# Mutational notes on a helical minibinder against a VRR-NUC domain

## The site and its chemical problem

The target is a VRR-NUC domain-containing protein from Bacteroidales, a member of a nuclease-like domain family. The site mixes characters that demand different partners. Aromatic side chains on its helices offer a greasy surface that needs to be covered, small polar residues sit among them, and charged residues of both signs lie around the edges. A binder must bury the first group without stranding the second, and must match charge at the rim.

The binder is a 94-residue minibinder with three helices; helices 1 and 2 supply most of its contacts. The structures are computed models, and every stated effect on binding comes from a calculated interface score, not from an experiment. Each mutant is compared with the baseline, the best design so far, and replaces it only if its predicted binding is stronger.

Target sequence: MAFAESFTQQSCVTWFNTKYPSLNGMLFAVPNDGKRTMKMIRTNTGYKTICVGGSRKKAEGLVAGVSDLILLVPRGRFGSLCIEIKTKTGRQSPCQKEWQKKTEIAGNKYVICRDIETFIEEVENYLGKCE

Starting binder, the first baseline: SEEEARELEEPIESTIRAFERRFGPAGDGRGYVSILIQLADILEEFVEELDDDDDDEDDEEERRILERYIEYLKEKIKEEKEEVRREEERRRRR

Modelled complex:
């Protein structure tokens, strides 16, 4: 997914920050892994192996399958709203399904948004609910 | 392909419709102008990424689609700025 998910996610964030300026910073993206491999690079006398990011980021706490966005504002019985952005045909990976189960057990709400209208509805419902 | 074109066009069109419904009738027009400008900026960034990716003719179709929406948004921004100006003039005459 290059364009559709990224564009939808950016549009959702733009809408949120415009609509809820007092909550700026409380809706944030969780970065995906960058490219993380051991690389062999050629030098004058041969080559050497360098570590490019991946295992270090896991040791720093990166978790596979975390939702694309988190709205860290408690509402009712939920500690946060976790939002996965997907195209109309996109599927959760196994890691995403596992993380969804864990975060729901931990007391968060998890939603999949396949377009910006669904994102807007889910956020408005979440923030407007008394319980 | 047509599938790739729909994957590009559909989220853009959905977002334009959503912003229009939510901001178009929503009172003063400065917020609407602002969000339209931000949307155009998002699309322009994607065009710049296509230039860096150096794929050939597939990039050209994607670029044309994105530029069409950017042009649409720029025209819409122009129209909405004029409406804001007219509203400000009406308020001064009260």

## Leu43Gln and Phe46Leu

Both mutations lie on helix 2 of the binder. In the baseline, Leu43 packs against the target's Phe7, while Phe46 covers the target's Phe3, Ser6 and Phe7. The double mutant swaps one greasy side chain for a polar amide and an aromatic ring for a smaller aliphatic group.

Predicted binding is far weaker, and the baseline stands. Gln43 still touches Phe7 and gains a hydrogen bond to the target's Gln10, but Leu46 keeps only a marginal approach to Gln10. The likely reason is lost hydrophobic cover over the target's phenylalanines, though the pair does not show which mutation matters more.

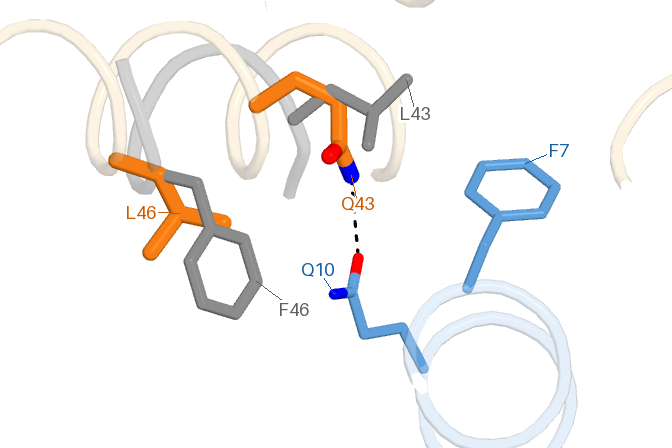
Close-up of Leu43Gln and Phe46Leu with the old side chains in gray, the new ones in orange, and the target's Phe7 and Gln10 in blue. Throughout, dashed lines are the polar contacts of just the one model drawn; some don't hold up in repeat predictions, and the text doesn't count them.

## Pro11Ser and Thr15Val

These mutations sit one turn apart on helix 1. Binder Pro11 rests on the target's Ala4 and Phe7; binder Thr15 contacts Phe7, Ser11 and Ile116 of the target. One mutation adds a hydroxyl, and the other removes one.

The mutant ranks higher, with stronger predicted binding, and becomes the new baseline. Ser11 stays against Ala4, and its side chain hydrogen-bonds to that residue's backbone and to the target's Thr8. Val15 keeps all three of Thr15's contacts. A plausible reading is that each side chain now suits its surroundings better, polar beside polar groups and aliphatic beside greasy ones, but the two effects are not separated.

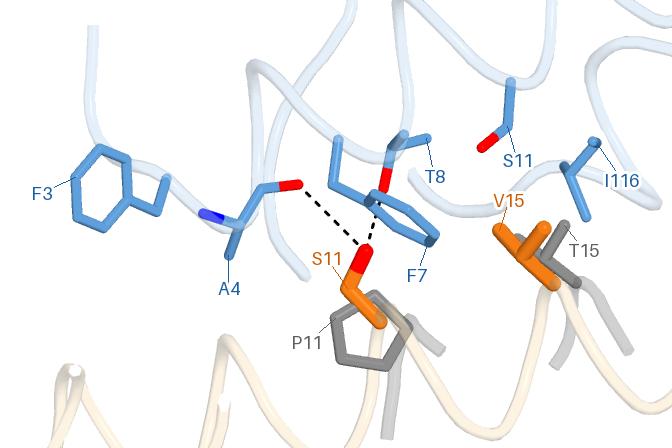
Close-up of Pro11Ser and Thr15Val, with target residues Phe3, Ala4, Phe7, Thr8, Ser11 and Ile116.

## Glu7Thr and Leu66Phe

Glu7, near the start of helix 1, contacts the target's Thr87 and hydrogen-bonds to Thr89, both in a loop. Leu66, on helix 3, leans on the target's Phe3. The mutant shortens the first side chain and removes its charge, and makes the second aromatic.

Predicted binding is essentially unchanged, so neither mutation is kept. Thr7 still reaches Thr87 but loses the bond to Thr89, and Phe66 still covers Phe3. The hydrogen bonds of binder Ser11 also disappear from the model. The rim contact at position 7 may therefore contribute little, unless Phe66 offsets its loss.

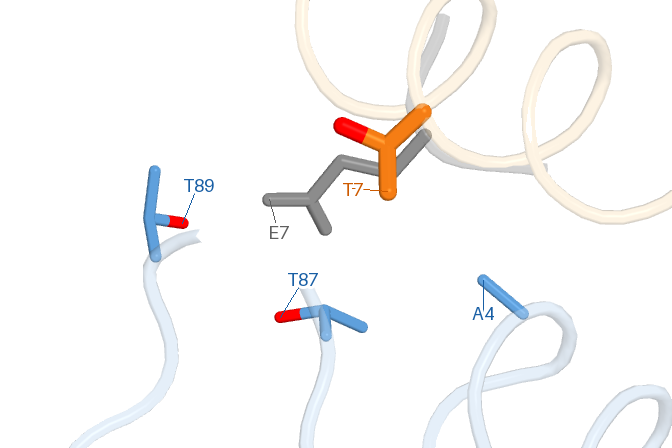
Close-up of Glu7Thr, with target residues Ala4, Thr87 and Thr89.

## Val15Glu and Leu50Phe

Val15 is the helix 1 residue set against the target's Phe7, Ser11 and Ile116. Leu50, toward the end of helix 2, packs against the target's Phe3. Here the valine becomes a charged glutamate and the leucine a bulkier phenylalanine.

This mutant ranks far lower, and both mutations are dropped. The model no longer places the binder with confidence, so no new contacts can be read. A negative charge facing Phe7 and Ile116 is a likely culprit, although the larger side chain at position 50 could share the blame.

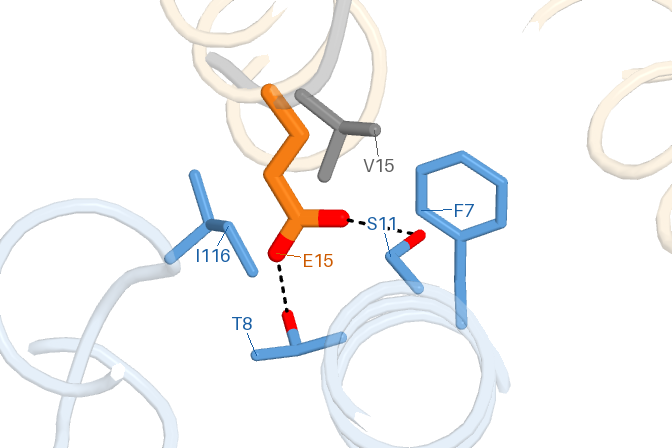
Close-up of Val15Glu, with target residues Phe7, Thr8, Ser11 and Ile116.

## Ile35Gly and Phe46Leu

Ile35, at the start of the helix 2 contact surface, packs against the target's Thr18. Phe46 again covers Phe3, Ser6 and Phe7. The mutant removes the side chain at position 35 entirely and repeats the leucine at position 46, now in the improved baseline.

The predicted loss of binding is large, and the baseline is retained. Gly35 makes no lasting contact with the target; Leu46 holds on to Phe3 and Phe7 but not Ser6. Binder Ser11 loses its hydrogen bonds as well. Glycine also loosens helices, which may add to the lost packing, but the two mutations cannot be judged separately.

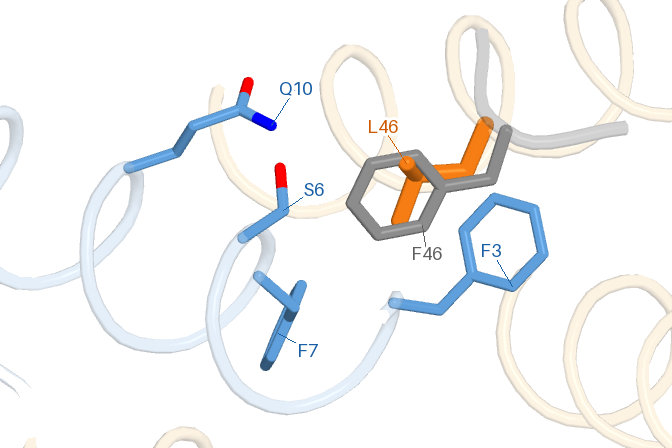
Close-up of Phe46Leu, with target residues Phe3, Ser6, Phe7 and Gln10.

## Leu39Tyr

Leu39 lies in the middle of helix 2 and packs against the target's Phe7. Tyrosine keeps some greasy surface but adds an aromatic ring and a hydroxyl.

Predicted binding falls sharply, and Leu39 stays. The binder's placement becomes uncertain in the model, leaving no reliable contacts to compare. Since this is a single mutation, the loss belongs to tyrosine itself; its greater bulk probably does not fit the space that leucine fills.

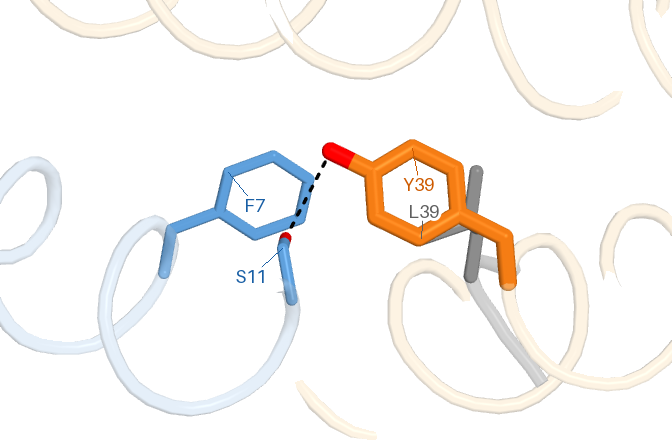
Close-up of Leu39Tyr, with target residues Phe7 and Ser11.

## Arg22Met

Arg22, on helix 1, forms a salt bridge with the target's Glu117 and lays its chain along Ile120. Methionine is similarly long and flexible but carries no charge.

The mutant ranks level with the baseline, which keeps its arginine. Met22 retains the Ile120 contact and gives up the salt bridge. That ion pair seems to add little to the prediction, perhaps because charges at a protein's rim are already well served by water.

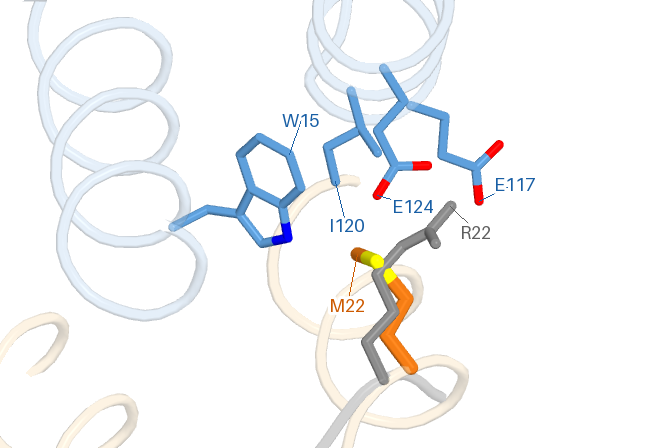
Close-up of Arg22Met, with target residues Trp15, Glu117, Ile120 and Glu124.

## Arg22Asp

The same arginine, with its Glu117 salt bridge and Ile120 contact, is now replaced by a short side chain of opposite charge. This places an acid in a neighborhood where the target already has acidic residues.

Predicted binding is stronger, and Asp22 joins Ser11 and Val15 in the new baseline. The old contacts are gone, but Asp22 hydrogen-bonds to the target's Trp15, and binder Phe19 now also packs against the target's Thr14. The new polar contact with Trp15 may account for the gain. Charge alone would have suggested the reverse, so the explanation remains tentative.

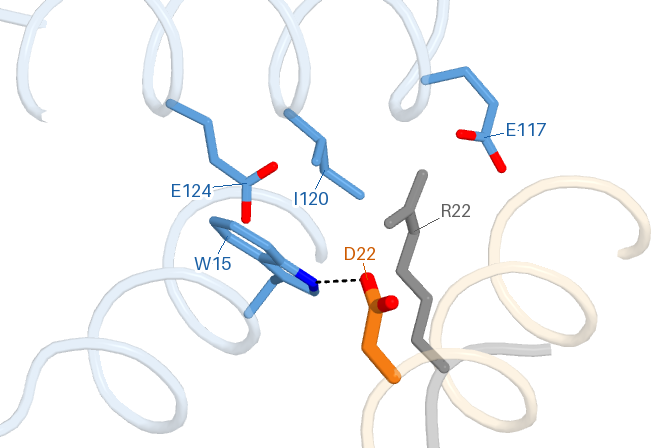
Close-up of Arg22Asp, with target residues Trp15, Glu117, Ile120 and Glu124.

## Ile35Ala and Leu50Val

In the new baseline, helix 2 residue Ile35 packs against the target's Thr14 and Thr18, and Leu50 against Phe3. Both mutations trim aliphatic side chains without adding polarity.

There is no meaningful change in predicted binding, and the baseline remains as it is. Ala35 makes only faint contact with the two threonines, whereas Val50 still covers Phe3. Contacts from binder Phe19 to Ser11 and Ile116 of the target are lost too. The contacts alone do not explain why so much trimming costs so little.

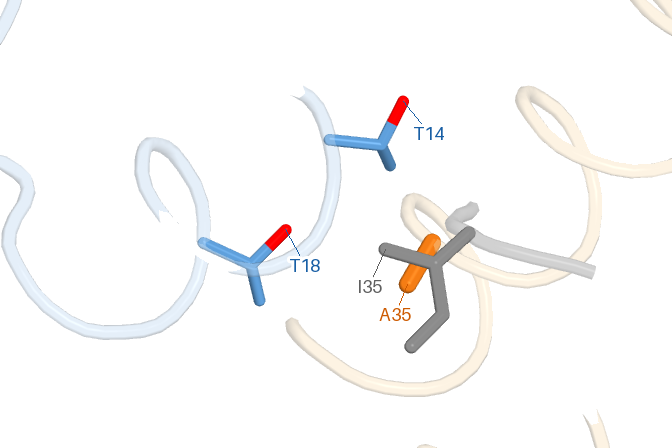
Close-up of Ile35Ala, with target residues Thr14 and Thr18.

## Glu7Asp and Phe46Ile

Glu7 hydrogen-bonds to the target's Thr89, and Phe46 covers Phe3, Ser6 and Phe7. Aspartate keeps the charge on a shorter side chain; isoleucine replaces the ring with a branched aliphatic group.

The mutant is predicted to bind about as well as the baseline, and its mutations are not carried forward. Asp7 loses the Thr89 bond and only grazes Ala4 and Lys88. Ile46 keeps Phe3 and Phe7 but not Ser6. Continued greasy cover over the two phenylalanines may be what preserves the ranking.

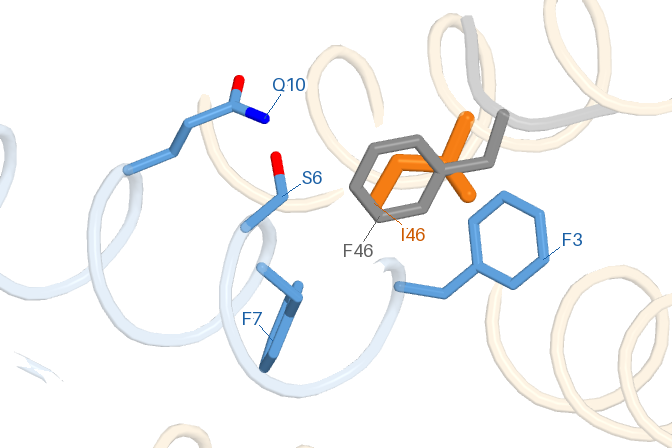
Close-up of Phe46Ile, with target residues Phe3, Ser6, Phe7 and Gln10.

## Asp53Leu

Asp53 belongs to the loop after helix 2 and has no stable contact with the target. Leucine exchanges its charge for a greasy side chain.

Predicted binding holds steady, and the aspartate stays. Leu53 finds no lasting target contact either, which fits a position outside the interface.

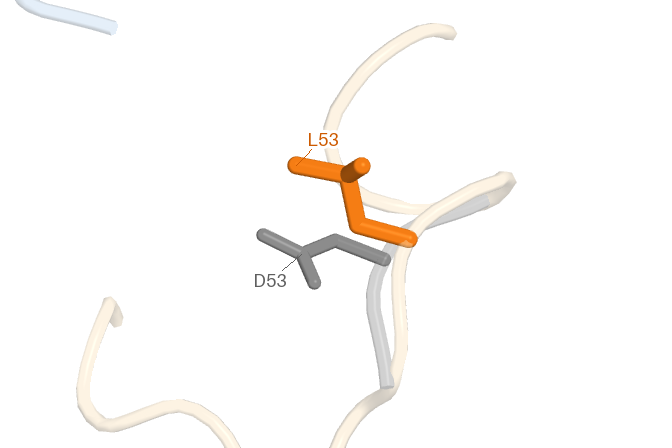
Close-up of Asp53Leu, where no target residue is close enough to be drawn.

## Glu62Ile

Glu62, on helix 3, comes only marginally near the target's Phe3. Isoleucine offers that ring a greasy partner instead of a charge.

The ranking barely moves, so the mutation is not adopted. Ile62 does pack against Phe3, but other binder residues already cover that ring, so the extra contact may be redundant.

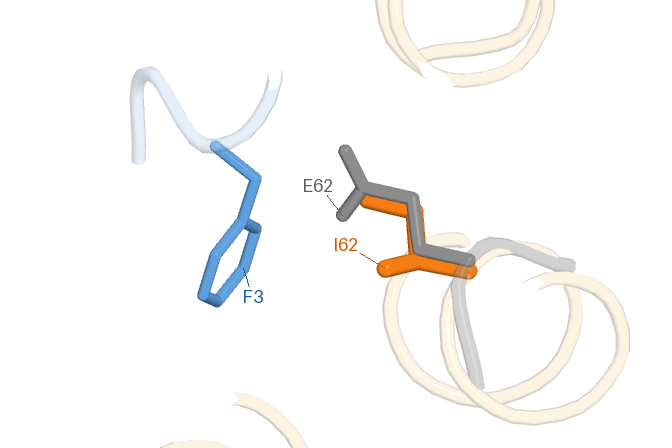
Close-up of Glu62Ile, with target residue Phe3.

## Leu43Met

Leu43 returns, still packed against the target's Phe7. Methionine is also hydrophobic, but longer and more flexible.

Predicted binding is on a par with the baseline, and leucine is retained. Met43 keeps the Phe7 contact, while binder Ser11 loses its hydrogen bond to Thr8. One greasy side chain apparently substitutes for another here.

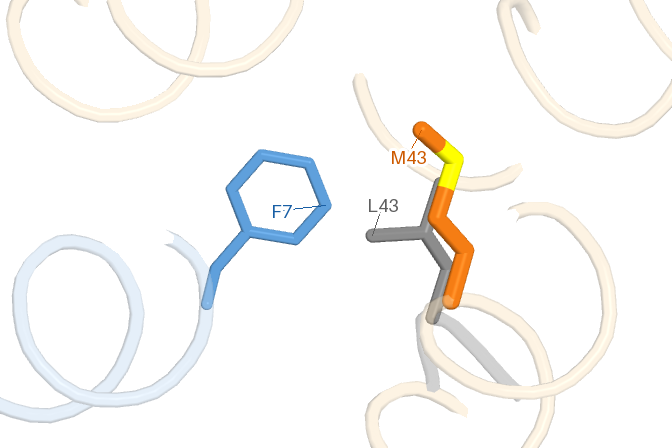
Close-up of Leu43Met, with target residue Phe7.

## Leu8Phe

Leu8, early on helix 1, packs against the target's Phe3. Phenylalanine gives this position a broader, aromatic surface.

The mutant neither gains nor loses noticeably in predicted binding, and the baseline keeps Leu8. Phe8 spreads over Phe3, Ala4 and Phe7, but binder Ser11 drops its bond to Thr8 and Phe19 its contact with Ile116. These losses may cancel the added packing.

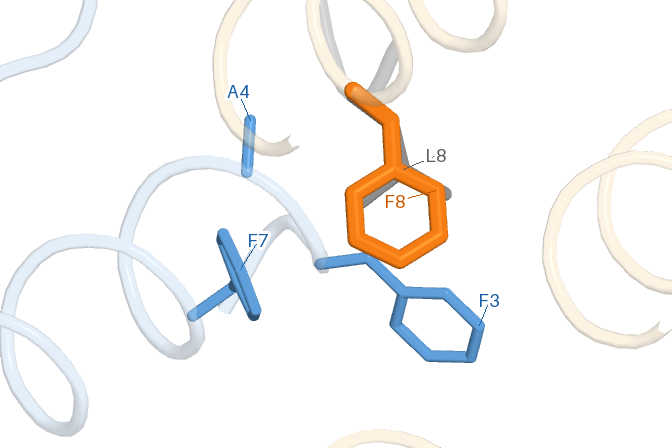
Close-up of Leu8Phe, with target residues Phe3, Ala4 and Phe7.

## Leu50Val and Asp58Asn

Leu50 packs against the target's Phe3; Asp58, on helix 3, has no stable target contact. The mutant shortens the first and neutralizes the second.

Its predicted binding matches the baseline's, and neither mutation is kept. Val50 still covers Phe3, and Asn58 remains without a target partner. The preserved aliphatic contact is consistent with the flat result.

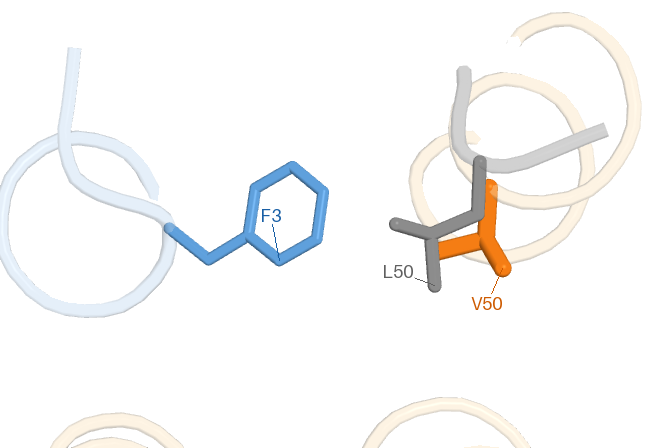
Close-up of Leu50Val, with target residue Phe3.

## Glu4Ser

Glu4, near the binder's N-terminus, only skirts the target's Met1. Serine is smaller and uncharged.

No real shift in predicted binding follows, and Glu4 stays. Ser4 has no stable contact with the target, and so slight an interaction had little to lose.

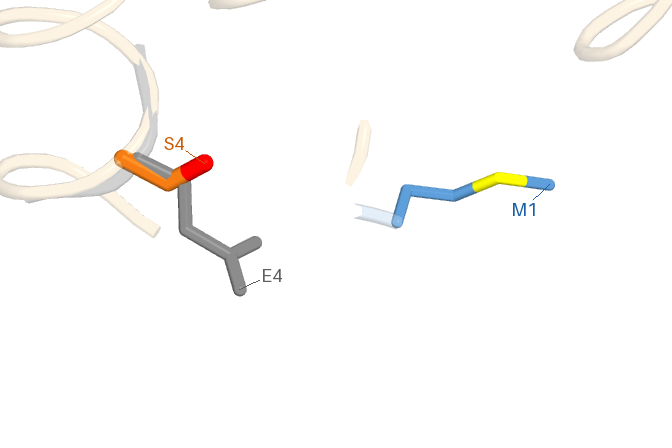
Close-up of Glu4Ser, with target residue Met1.

## Arg21Ile

Arg21, on helix 1, forms a salt bridge with the target's Glu117. Isoleucine removes the positive charge.

The mutant ranks alongside the baseline, which is unchanged. Ile21 makes no lasting target contact, but binder Arg17 takes up a salt bridge with Glu117 and binder Ser14 a hydrogen bond to it. These replacements may compensate for the lost charge pair.

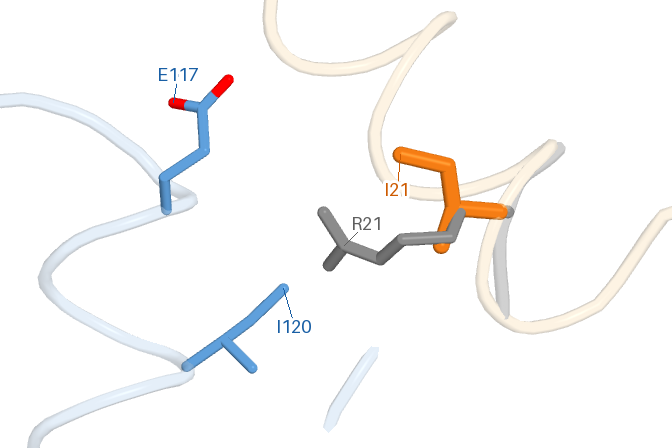
Close-up of Arg21Ile, with target residues Glu117 and Ile120.

## Ile12Asn

Ile12 packs against the target's Phe7 from helix 1. Asparagine puts a polar amide beside that ring.

Predicted binding stays about the same, and Ile12 remains in the baseline. Asn12 still contacts Phe7, and binder Ser11 gains a hydrogen bond to the backbone of Ala4. That bond may offset poorer hydrophobic cover.

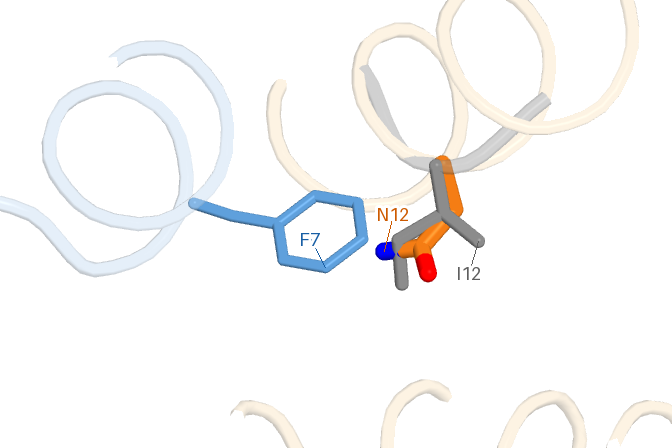
Close-up of Ile12Asn, with target residue Phe7.

## Val15Leu

Val15 contacts the target's Phe7, Ser11 and Ile116. Leucine is equally greasy and only one carbon larger.

Predicted binding is far weaker, and valine is kept. Leu15 still packs against Phe7 and Ser11 but loses Ile116. Because polarity hardly changes, a poor fit of the larger side chain is the likeliest cause.

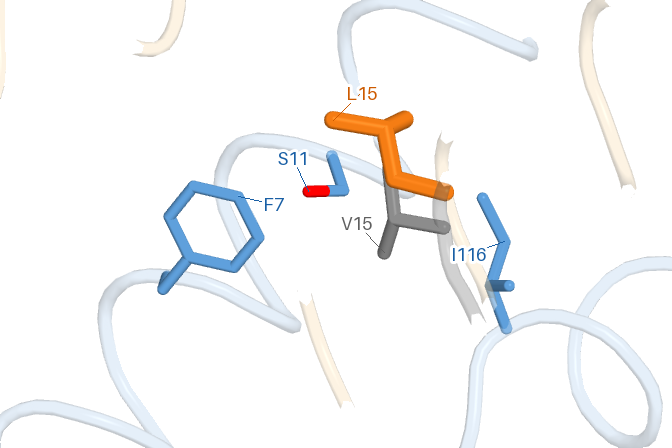
Close-up of Val15Leu, with target residues Phe7, Ser11 and Ile116.

## The best design

The best design overall is the Arg22Asp mutant, which carries Pro11Ser, Thr15Val and Arg22Asp. It ranks far higher than the starting binder in predicted binding, and its modelled interface is confident.

Final binder sequence: SEEEARELEESIESVIRAFERDFGPAGDGRGYVSILIQLADILEEFVEELDDDDDDEDDEEERRILERYIEYLKEKIKEEKEEVRREEERRRRR

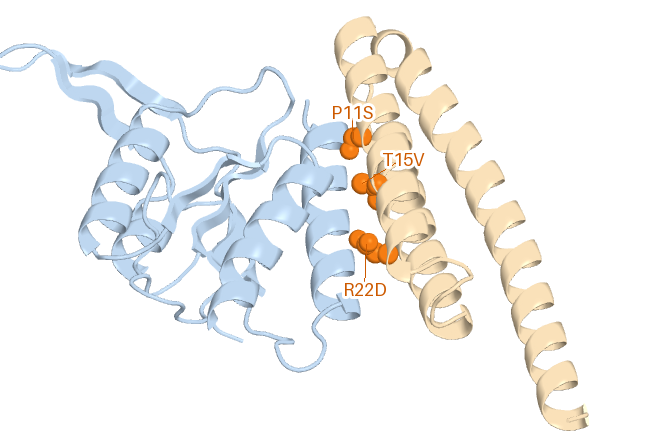
The whole final complex, with the target in pale blue, the binder in pale orange, and the side chains that differ from the start as orange spheres.

## What this target wants from a binder

The predictions favor continuous hydrophobic cover over the target's Phe3 and Phe7. On helix 2, position 39 favors leucine over tyrosine. Position 43 accepts leucine or methionine, while glutamine appears only in a much weaker pair. Position 46 suits phenylalanine; isoleucine is tolerated alongside Glu7Asp, and leucine occurs in two poor pairs whose partners may share the blame. Valine serves at position 50 in both pairs that contain it.

Position 15 on helix 1 is the most exacting. Valine fits between Phe7, Ser11 and Ile116, leucine alone is much worse, and glutamate fails in a pair. Nearby, a small polar serine at position 11 can bond with Ala4 and Thr8, though its benefit is not separated from that of Val15. At position 22, aspartate beside the target's Trp15 is favored over arginine, and methionine does no better than arginine.

The edges are more forgiving. Positions 4, 7 and 21 tolerate the loss of their contacts, at least in the combinations seen, and position 35 tolerates alanine in a pair, while glycine appears only in a poor one. The predictions therefore favor protecting the greasy core first, avoiding charge or excess bulk at position 15 and tyrosine at position 39, and not counting on rim salt bridges for large gains.